# Design review: a minibinder for Aerococcus christensenii cysteine desulfurase

The surface that the binder covered on the cysteine desulfurase of Aerococcus christensenii ran from a helix bearing a phenylalanine and several charged side chains, across neighboring strands, to a loop containing a lysine and an isoleucine. The 74-residue minibinder lay against it with its second and third helices.

Target sequence: MAFQATAQLKGSPRRYRVHPECKAFTLRDYGFLVTKKGNFEYNQLVKAAITDQKGVYLKMAVDQDVHKLQMTVTNQKGLVALDVYHGKGMEGIAAQLDFIFKDMEERHVLQEVTD

Starting binder sequence: MSELIREAERILRALRRRARRLRGSGNRKFRRELEGFIRLYARALDRLKREPSPEIEALLRFLMAMAVHEYLGQ

A model of the two together, with the target as the first chain:
């Protein structure tokens, strides 16, 4: 998956860009970690139910210039992009992702793109 | 609401204590996952305090249960 000006999770109608006010410190404060290449990575485990031993991972990366991004939801092995918005029993995961994205918008990490 | 917030804050303190105890352990993956969970949990609690809603309350209650069963239980 390549860095692009906008990004969207599989199955989601919402497309996002890096917030215009986002800086490197914004990403670090939110919990992104700096990679060896100078990019920023965020990795959040989200579980569907208390009995769910595995969960899914929300993965997001922002390039070193804080301009481009990528995002996906994967299983624990990280091999397959998942569509949590159309899967049966995924409502709890989708609600947690919705909260995270709204929180990222409020903290100026992301901004929804309407066009 | 005040009872929920008090209990949520008690759980948050317990989560943070566990994360501190795991520093230097060989279980780095679990520690990172716990730290990420704590961030999600604390942010949901903050949102409930600022802008209460049934959706945020339901999320926090789910996260509280997750904390007890997955991160604070043995």
């Amino acid at each position: 998956m390549a860095f692009q000006a906008t990004a969207q999770l599989k199955g989601s109608p919402r497309r996002y860009r890096v917030h215009p006010e986002c800086k490197a410190f914004t990403l670090r404060d939110y919990g992104f970690l700096v990679t060896k290449k100078g990019n920023f990575e965020y990795n959040q485990l989200v579980k569907a139910a208390i009995t769910d031993q595995k969960g899914v991972y929300l993965k997001m990366a922002v390039d070193q210039d804080v301009h481009k991004l990528q995002m996906t939801v994967t299983n624990q092995k990280g091999l397959v992009a998942l569509d949590v918005y159309h899967g049966k029993g995924m409502e709890g995961i989708a609600a947690q992702l919705d909260f995270i994205f709204k929180d990222m918008e409020e903290r100026h990490v992301l901004q929804e793109v309407t066009d | 609401m005040s009872e929920l917030i008090r209990e949520a804050e008690r759980i948050l303190r317990a989560l943070r204590r566990r994360a501190r105890r795991l520093r230097g352990s060989g279980n780095r993956k679990f520690r990172r996952e716990l730290e990420g969970f704590i961030r999600l949990y604390a942010r949901a609690l903050d949102r409930l305090k600022r802008e209460p809603s049934p959706e945020i309350e339901a999320l926090l209650r789910f996260l509280m249960a997750m904390a007890v069963h997955e991160y604070l239980g043995q």

All structures and effects described here were computed, and none was measured in an experiment. Each candidate was made by mutating the reference, meaning the best binder design up to that point, and was compared with it.

## The target helix around F99 and its flanks

The first candidate combined L40Y, R43V and R47N, and its predicted hold on the target was much weaker. In the reference, all three binder residues had packed against target F99, while R43 and R47 had formed salt bridges with target D103 and E106, respectively. The candidate could not be placed reliably, so its contacts were unknown, but removing both positive charges was a plausible cause.

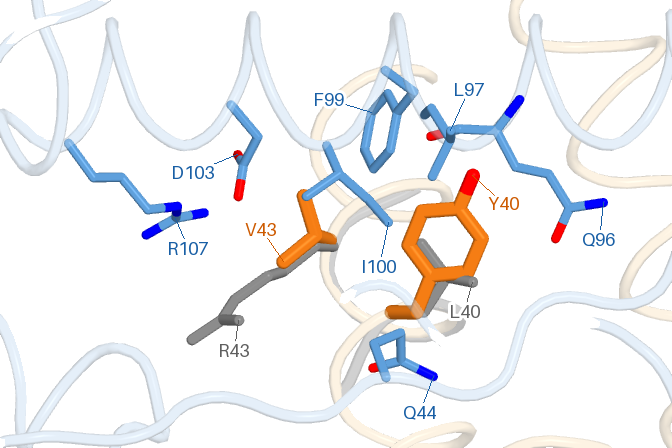
R43V and L40Y, with the candidate laid onto the reference pose near target F99, I100, D103 and R107, showing old side chains in gray, new ones in orange and target residues in blue. Throughout, dashed lines are the polar contacts of just the one model drawn; the description keeps to bonds found in a majority of the models.

Swapped into the reference, R47I, F62Y and E70K were predicted to impair binding severely, and again no dependable pose emerged. Binder R47 and E70 had paired with target E106 and K47, and binder F62 had rested on target A48, A49 and Q96. Neither salt bridge could survive these mutations, and the effect of the tyrosine's added hydroxyl could not be separated from that loss.

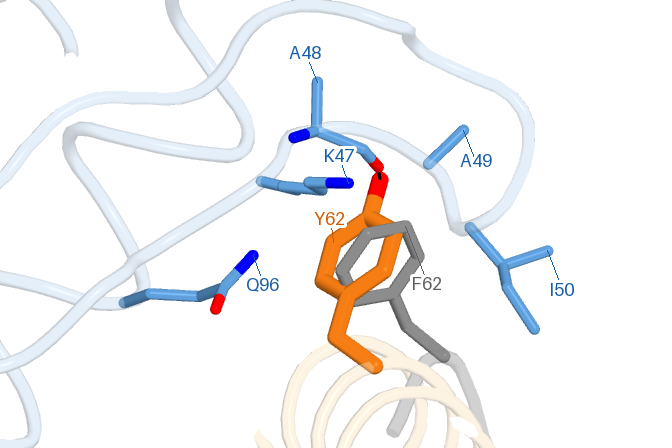
F62Y beside target K47, A48, A49, I50 and Q96.

With L40M, R47Q and A65M, the modelled interaction suffered badly. Binder M40 kept target F99 and I100 and added Q96, and binder M65 stayed on target I50. Binder Q47, however, only grazed target F99 and had no bridge to E106, and the bridge from binder D46 to target R107 also went. Every candidate so far had removed binder R47, which suggested its importance without isolating it.

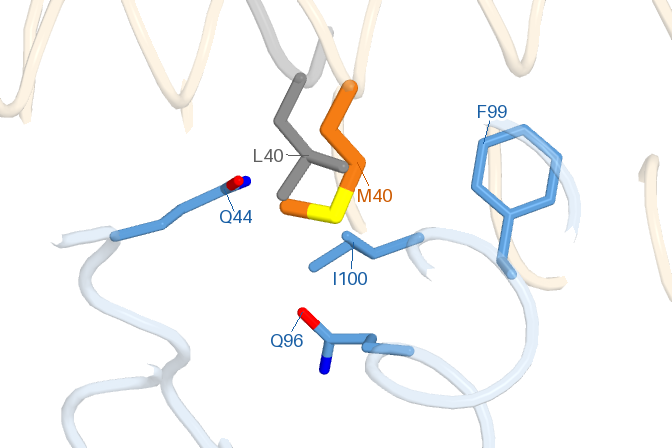
L40M among target Q44, Q96, F99 and I100.

## The edge at target G31 and Y57

According to the prediction, K29W with R39L made the binder worse at holding the target. Binder W29 packed against target Y57 where the lysine had made a hydrogen bond, and binder E33 lost its own bond to that tyrosine. Binder L39 only brushed target G31, on which the arginine had rested. Hydrophobic side chains seemed a poor exchange here, though either mutation could have been responsible.

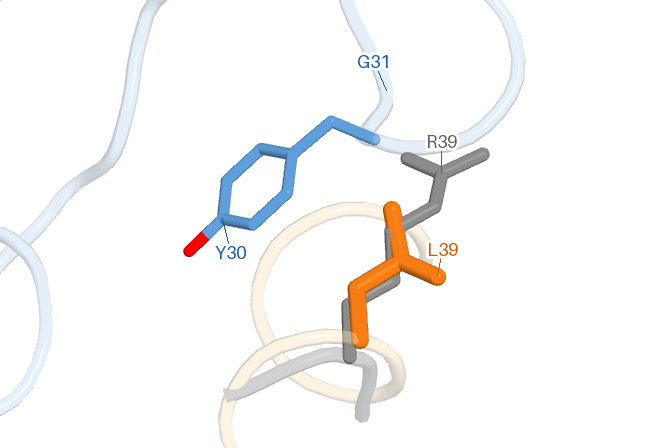
R39L next to target Y30 and G31.

## The binder's third helix and the target loop

With E70H alone, binding was expected to increase relative to the reference. Binder E70 had formed a salt bridge with target K47. The histidine hydrogen-bonded to that lysine, packed against it and also bonded to the backbone of target I50. A ring able to both pack and hydrogen-bond apparently suited the loop, despite losses elsewhere that included the bond from binder K29 to target Y57. E70H was carried forward.

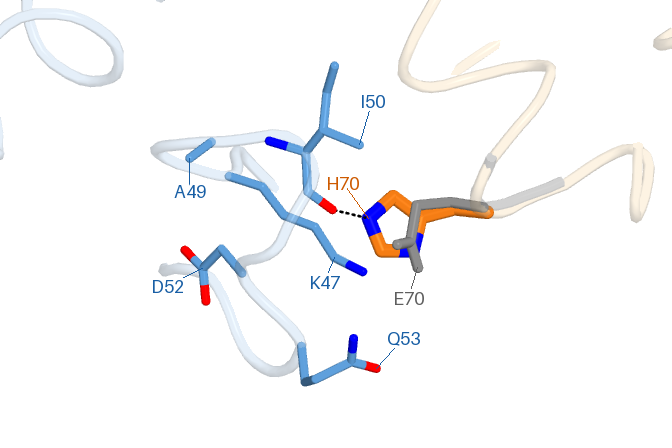
E70H beside target K47, I50, D52 and Q53.

In the F62I candidate, the binder's computed hold was far weaker. The phenylalanine had packed against target A49 and Q96, whereas the isoleucine scarcely reached target A48 and Q96. Binder M66 also came away from target I50, and binder H70 lost its hydrogen bond to target K47. The broad ring probably spanned a gap between the target's loop and helix that a shorter, branched side chain could not fill.

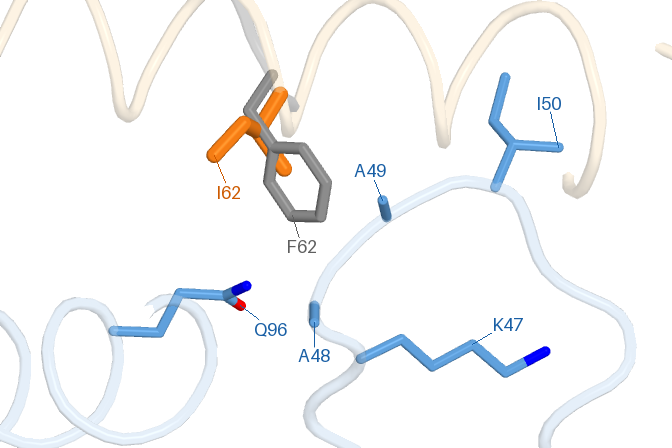
F62I with target A48, A49, I50 and Q96.

Introduced together, R39H, I56V and A65L impaired predicted binding. Binder H39 exchanged target G31 for packing on Y30 and Y42, with a hydrogen bond to the latter, and binder L65 remained on target I50. The smaller binder V56 nearly lost target F99, while binder R43 and H70 lost hydrogen bonds to target Y30 and K47, respectively. These losses may have outweighed the new contacts.

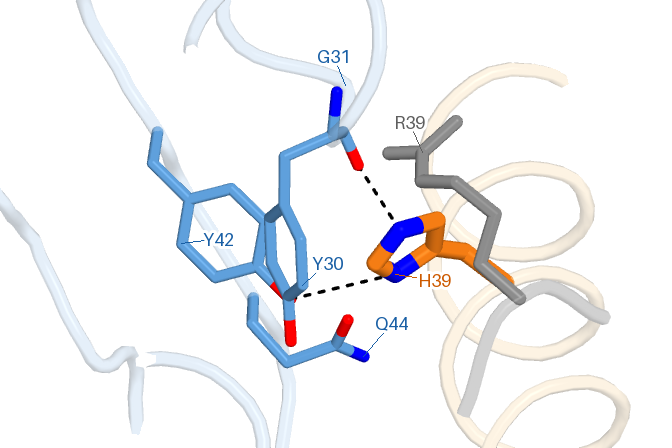
R39H near target Y30, G31, Y42 and Q44.

The modelled interaction benefited from L59I with H69Y. Binder Y69 kept the histidine's packing on target I50 and extended it to T51, while binder I59 made only glancing contact with target F99, where the leucine had packed. Binder L40 and F62 gained packing on target Q44 and A48, respectively. Wider coverage of the loop by the larger ring was a plausible explanation, although neither mutation was tested alone. Both joined E70H in the reference.

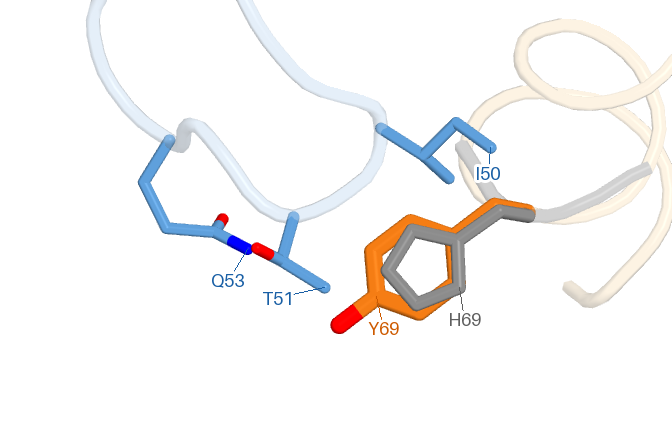
H69Y beside target I50, T51 and Q53.

## The face of the binder's second helix

Once F37E and R39E were introduced, binding was expected to decrease. Binder position 37 was only marginally in contact before and after, but E39 gave up the arginine's packing on target G31, and binder R43 lost its hydrogen bond to the backbone of target D29. Added negative charge may have been unwelcome near that aspartate.

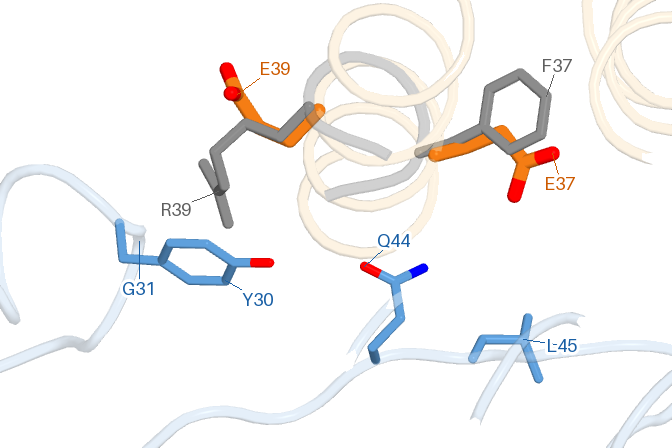
R39E and F37E with target Y30, G31, Q44 and L45.

In the A44V candidate, the predicted hold was essentially unchanged. Valine packed against target F99 as alanine had, while some nearby contacts disappeared, including the bridge from binder D46 to target R107. The site seemed to tolerate a little more bulk without rewarding it, and the alanine stayed.

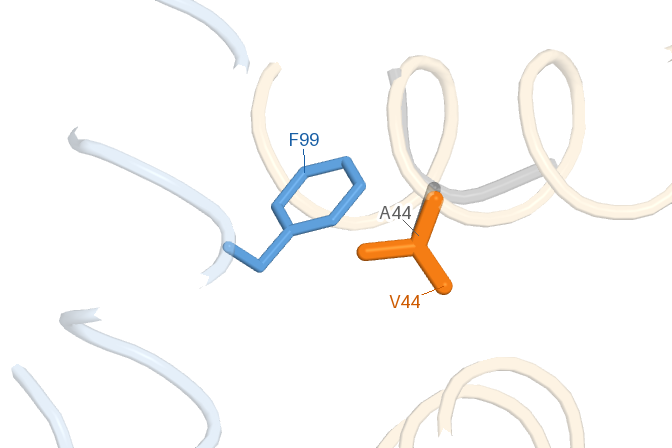
A44V against target F99.

Placed in the reference, L40Y, L63F and A65R sharply impaired computed binding. Binder Y40 kept the leucine's partners and added hydrogen bonds to target Y30 and Y42. Binder F63 packed against target Q96, which the leucine had only skimmed, and binder R65 stayed on target I50. These contacts did not explain the decline, though the separation of binder E33 from target L45 hinted that extra bulk had shifted the fit.

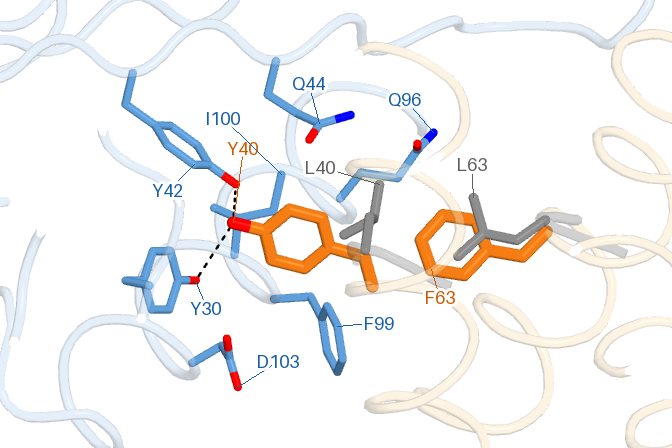
L40Y and L63F among target Y30, Y42, Q96, F99 and I100.

The predicted interaction was largely unaffected by E33D with F37N. The shorter binder D33 still packed against target L45 and now also packed on and hydrogen-bonded to Y57. Binder K29 gained bonds to target Y57 and Q76, binder N37 remained peripheral, and binder R43 lost its bond to the target D29 backbone. The new polar contacts brought no clear net gain, and the pair was not adopted.

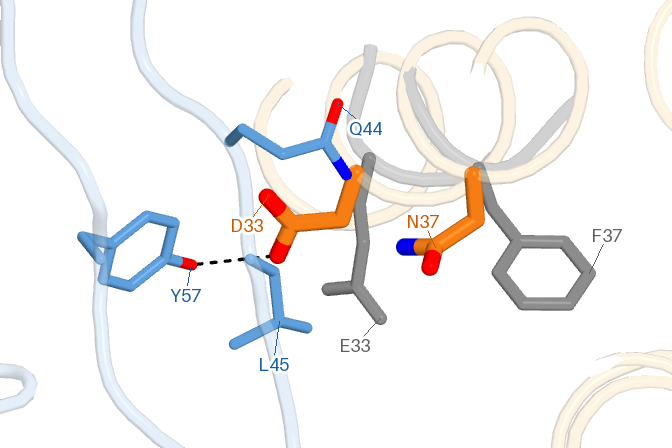
E33D and F37N near target Q44, L45 and Y57.

According to the prediction, R32I with R43M left the binder worse at holding the target. Binder R32 had hardly touched target L33, and I32 made no lasting contact. Binder M43 preserved packing on target Y30, F99 and D103, but lost the salt bridge to D103 and the backbone hydrogen bonds to D29 and Y30. The missing charged head of R43 was the likelier cause.

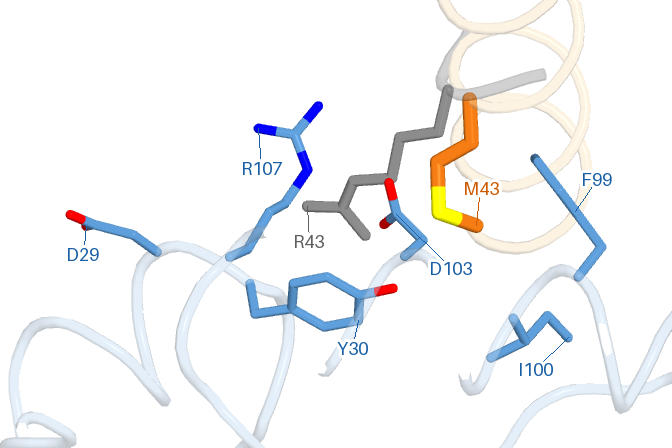
R43M among target D29, Y30, F99, D103 and R107.

With R28P and A44V, binding was expected to stay about level with the reference. Binder position 28 had no persistent target contact as arginine or proline, and binder V44 again took the alanine's place on target F99. Proline often disrupts helices, but was perhaps tolerated this close to the start of one. Neither mutation was kept.

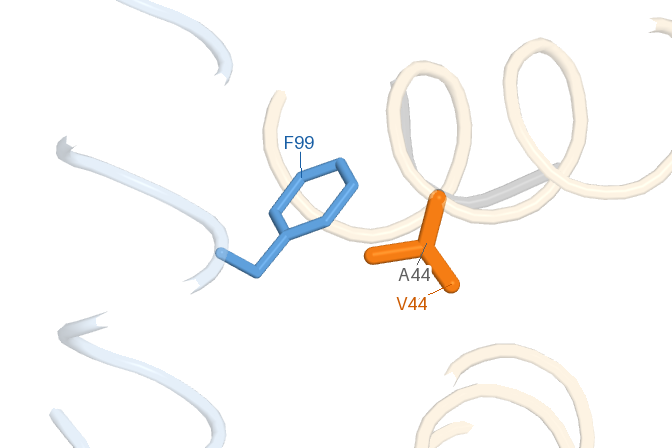
A44V beside the ring of target F99.

In the R50I candidate, the binder's modelled hold was much weaker. Binder R50 had formed a salt bridge with target E106, whereas the isoleucine found no stable partner. The bridge from binder D46 to target R107 went too, but A44V had lost that at no clear cost. This pointed to the pairing with target E106 as the important loss.

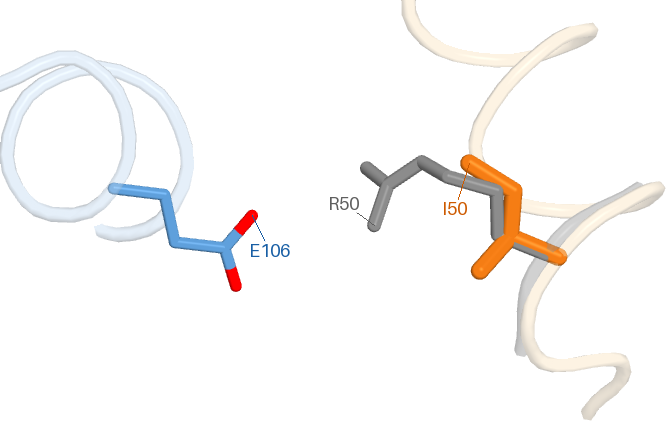
R50I opposite target E106.

## The target's strands and adjoining loop

Swapped into the reference, K29E and Y69F did not appreciably alter predicted binding and were not retained. Binder E29 lost the lysine's faint contact with target Q76, and binder F69 covered target I50 and T51 just as the tyrosine had. The ring therefore seemed to matter more than its hydroxyl.

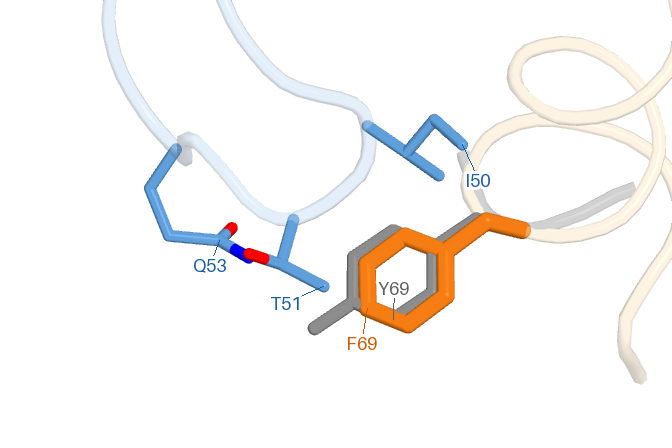
Y69F beside target I50, T51 and Q53.

The computed interaction was practically unaffected by M66V alone. The valine kept the methionine's packing on target K47 but not on I50, while binder H70 gained a hydrogen bond to the target D52 backbone and packing on Q53. These changes may have offset one another, and the reference stood.

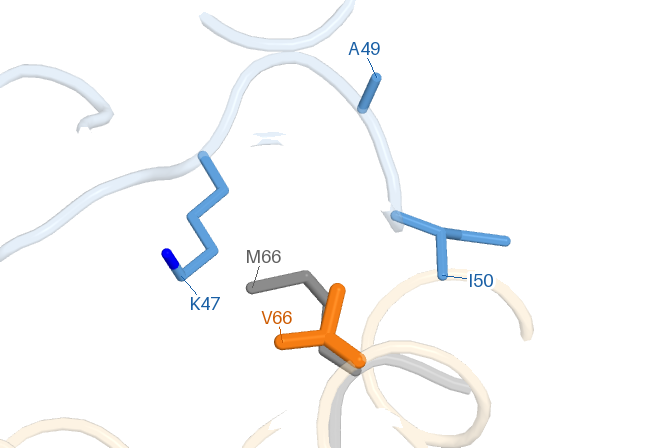
M66V near target K47, A49 and I50.

According to the prediction, E33D, Y41T and M66V together made the binder better at holding the target, and all three were kept. Binder D33 retained target L45 and added packing and a hydrogen bond with Y57, while binder K29 bonded to target Y57 and Q76. Binder V66 this time reached both target K47 and I50, and binder H70 bonded to the target D52 backbone. Binder position 41 had no sustained target contact before or after. Since earlier candidates with E33D or M66V had been neutral, the gain may have come from combining them or indirectly from Y41T, a question the contacts did not settle.

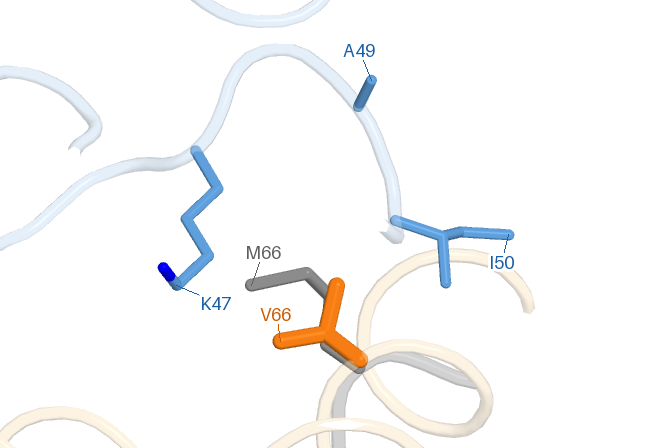
M66V in the combined candidate, with target K47, A49 and I50.

## The interface as a whole

That last candidate was the best overall, carrying E33D, Y41T, L59I, M66V, H69Y and E70H. Its interface was modelled with confidence, and its predicted binding was far better than that of the starting design.

Final binder sequence: MSELIREAERILRALRRRARRLRGSGNRKFRRDLEGFIRLTARALDRLKREPSPEIEAILRFLMAVAVYHYLGQ

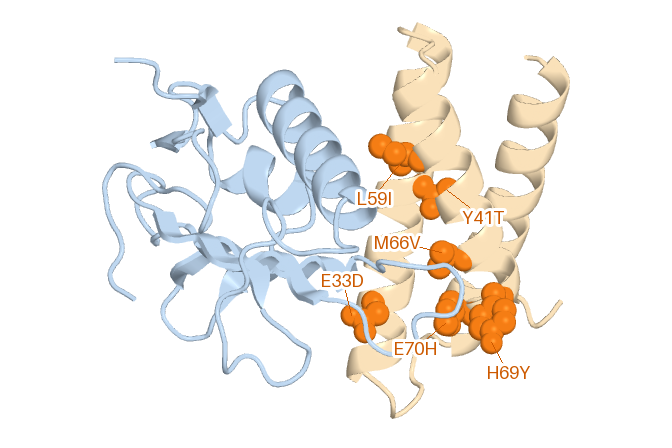
The whole final complex, with the target in pale blue, the binder in pale orange and the side chains that differ from the start as orange spheres.

Along the target helix, the predictions favored nonpolar packing around target F99, supplied by binder L40, I56 and a small residue at 44. They favored arginines beside it, with binder R43 pairing with target D103, and binder R47 and R50 with target E106. The evidence was cleanest for R50, the only one of these arginines mutated alone.

At the target loop, the predictions favored phenylalanine at binder position 62, an aromatic ring at 69 over target I50 and T51, and histidine at 70 to bond with the loop backbone. Binder position 66 accepted methionine or valine. Binder K29 and D33 offered polar partners for target Y57, though those bonds did not by themselves ensure a gain.

The changes to avoid, by these predictions, were removing the arginines facing target D103 and E106 and trading the ring at binder position 62 for a smaller branched side chain. Every candidate that altered binder R39, L40 or A65 also fared worse, always alongside other mutations, so those positions called for caution even where a substitution added contacts.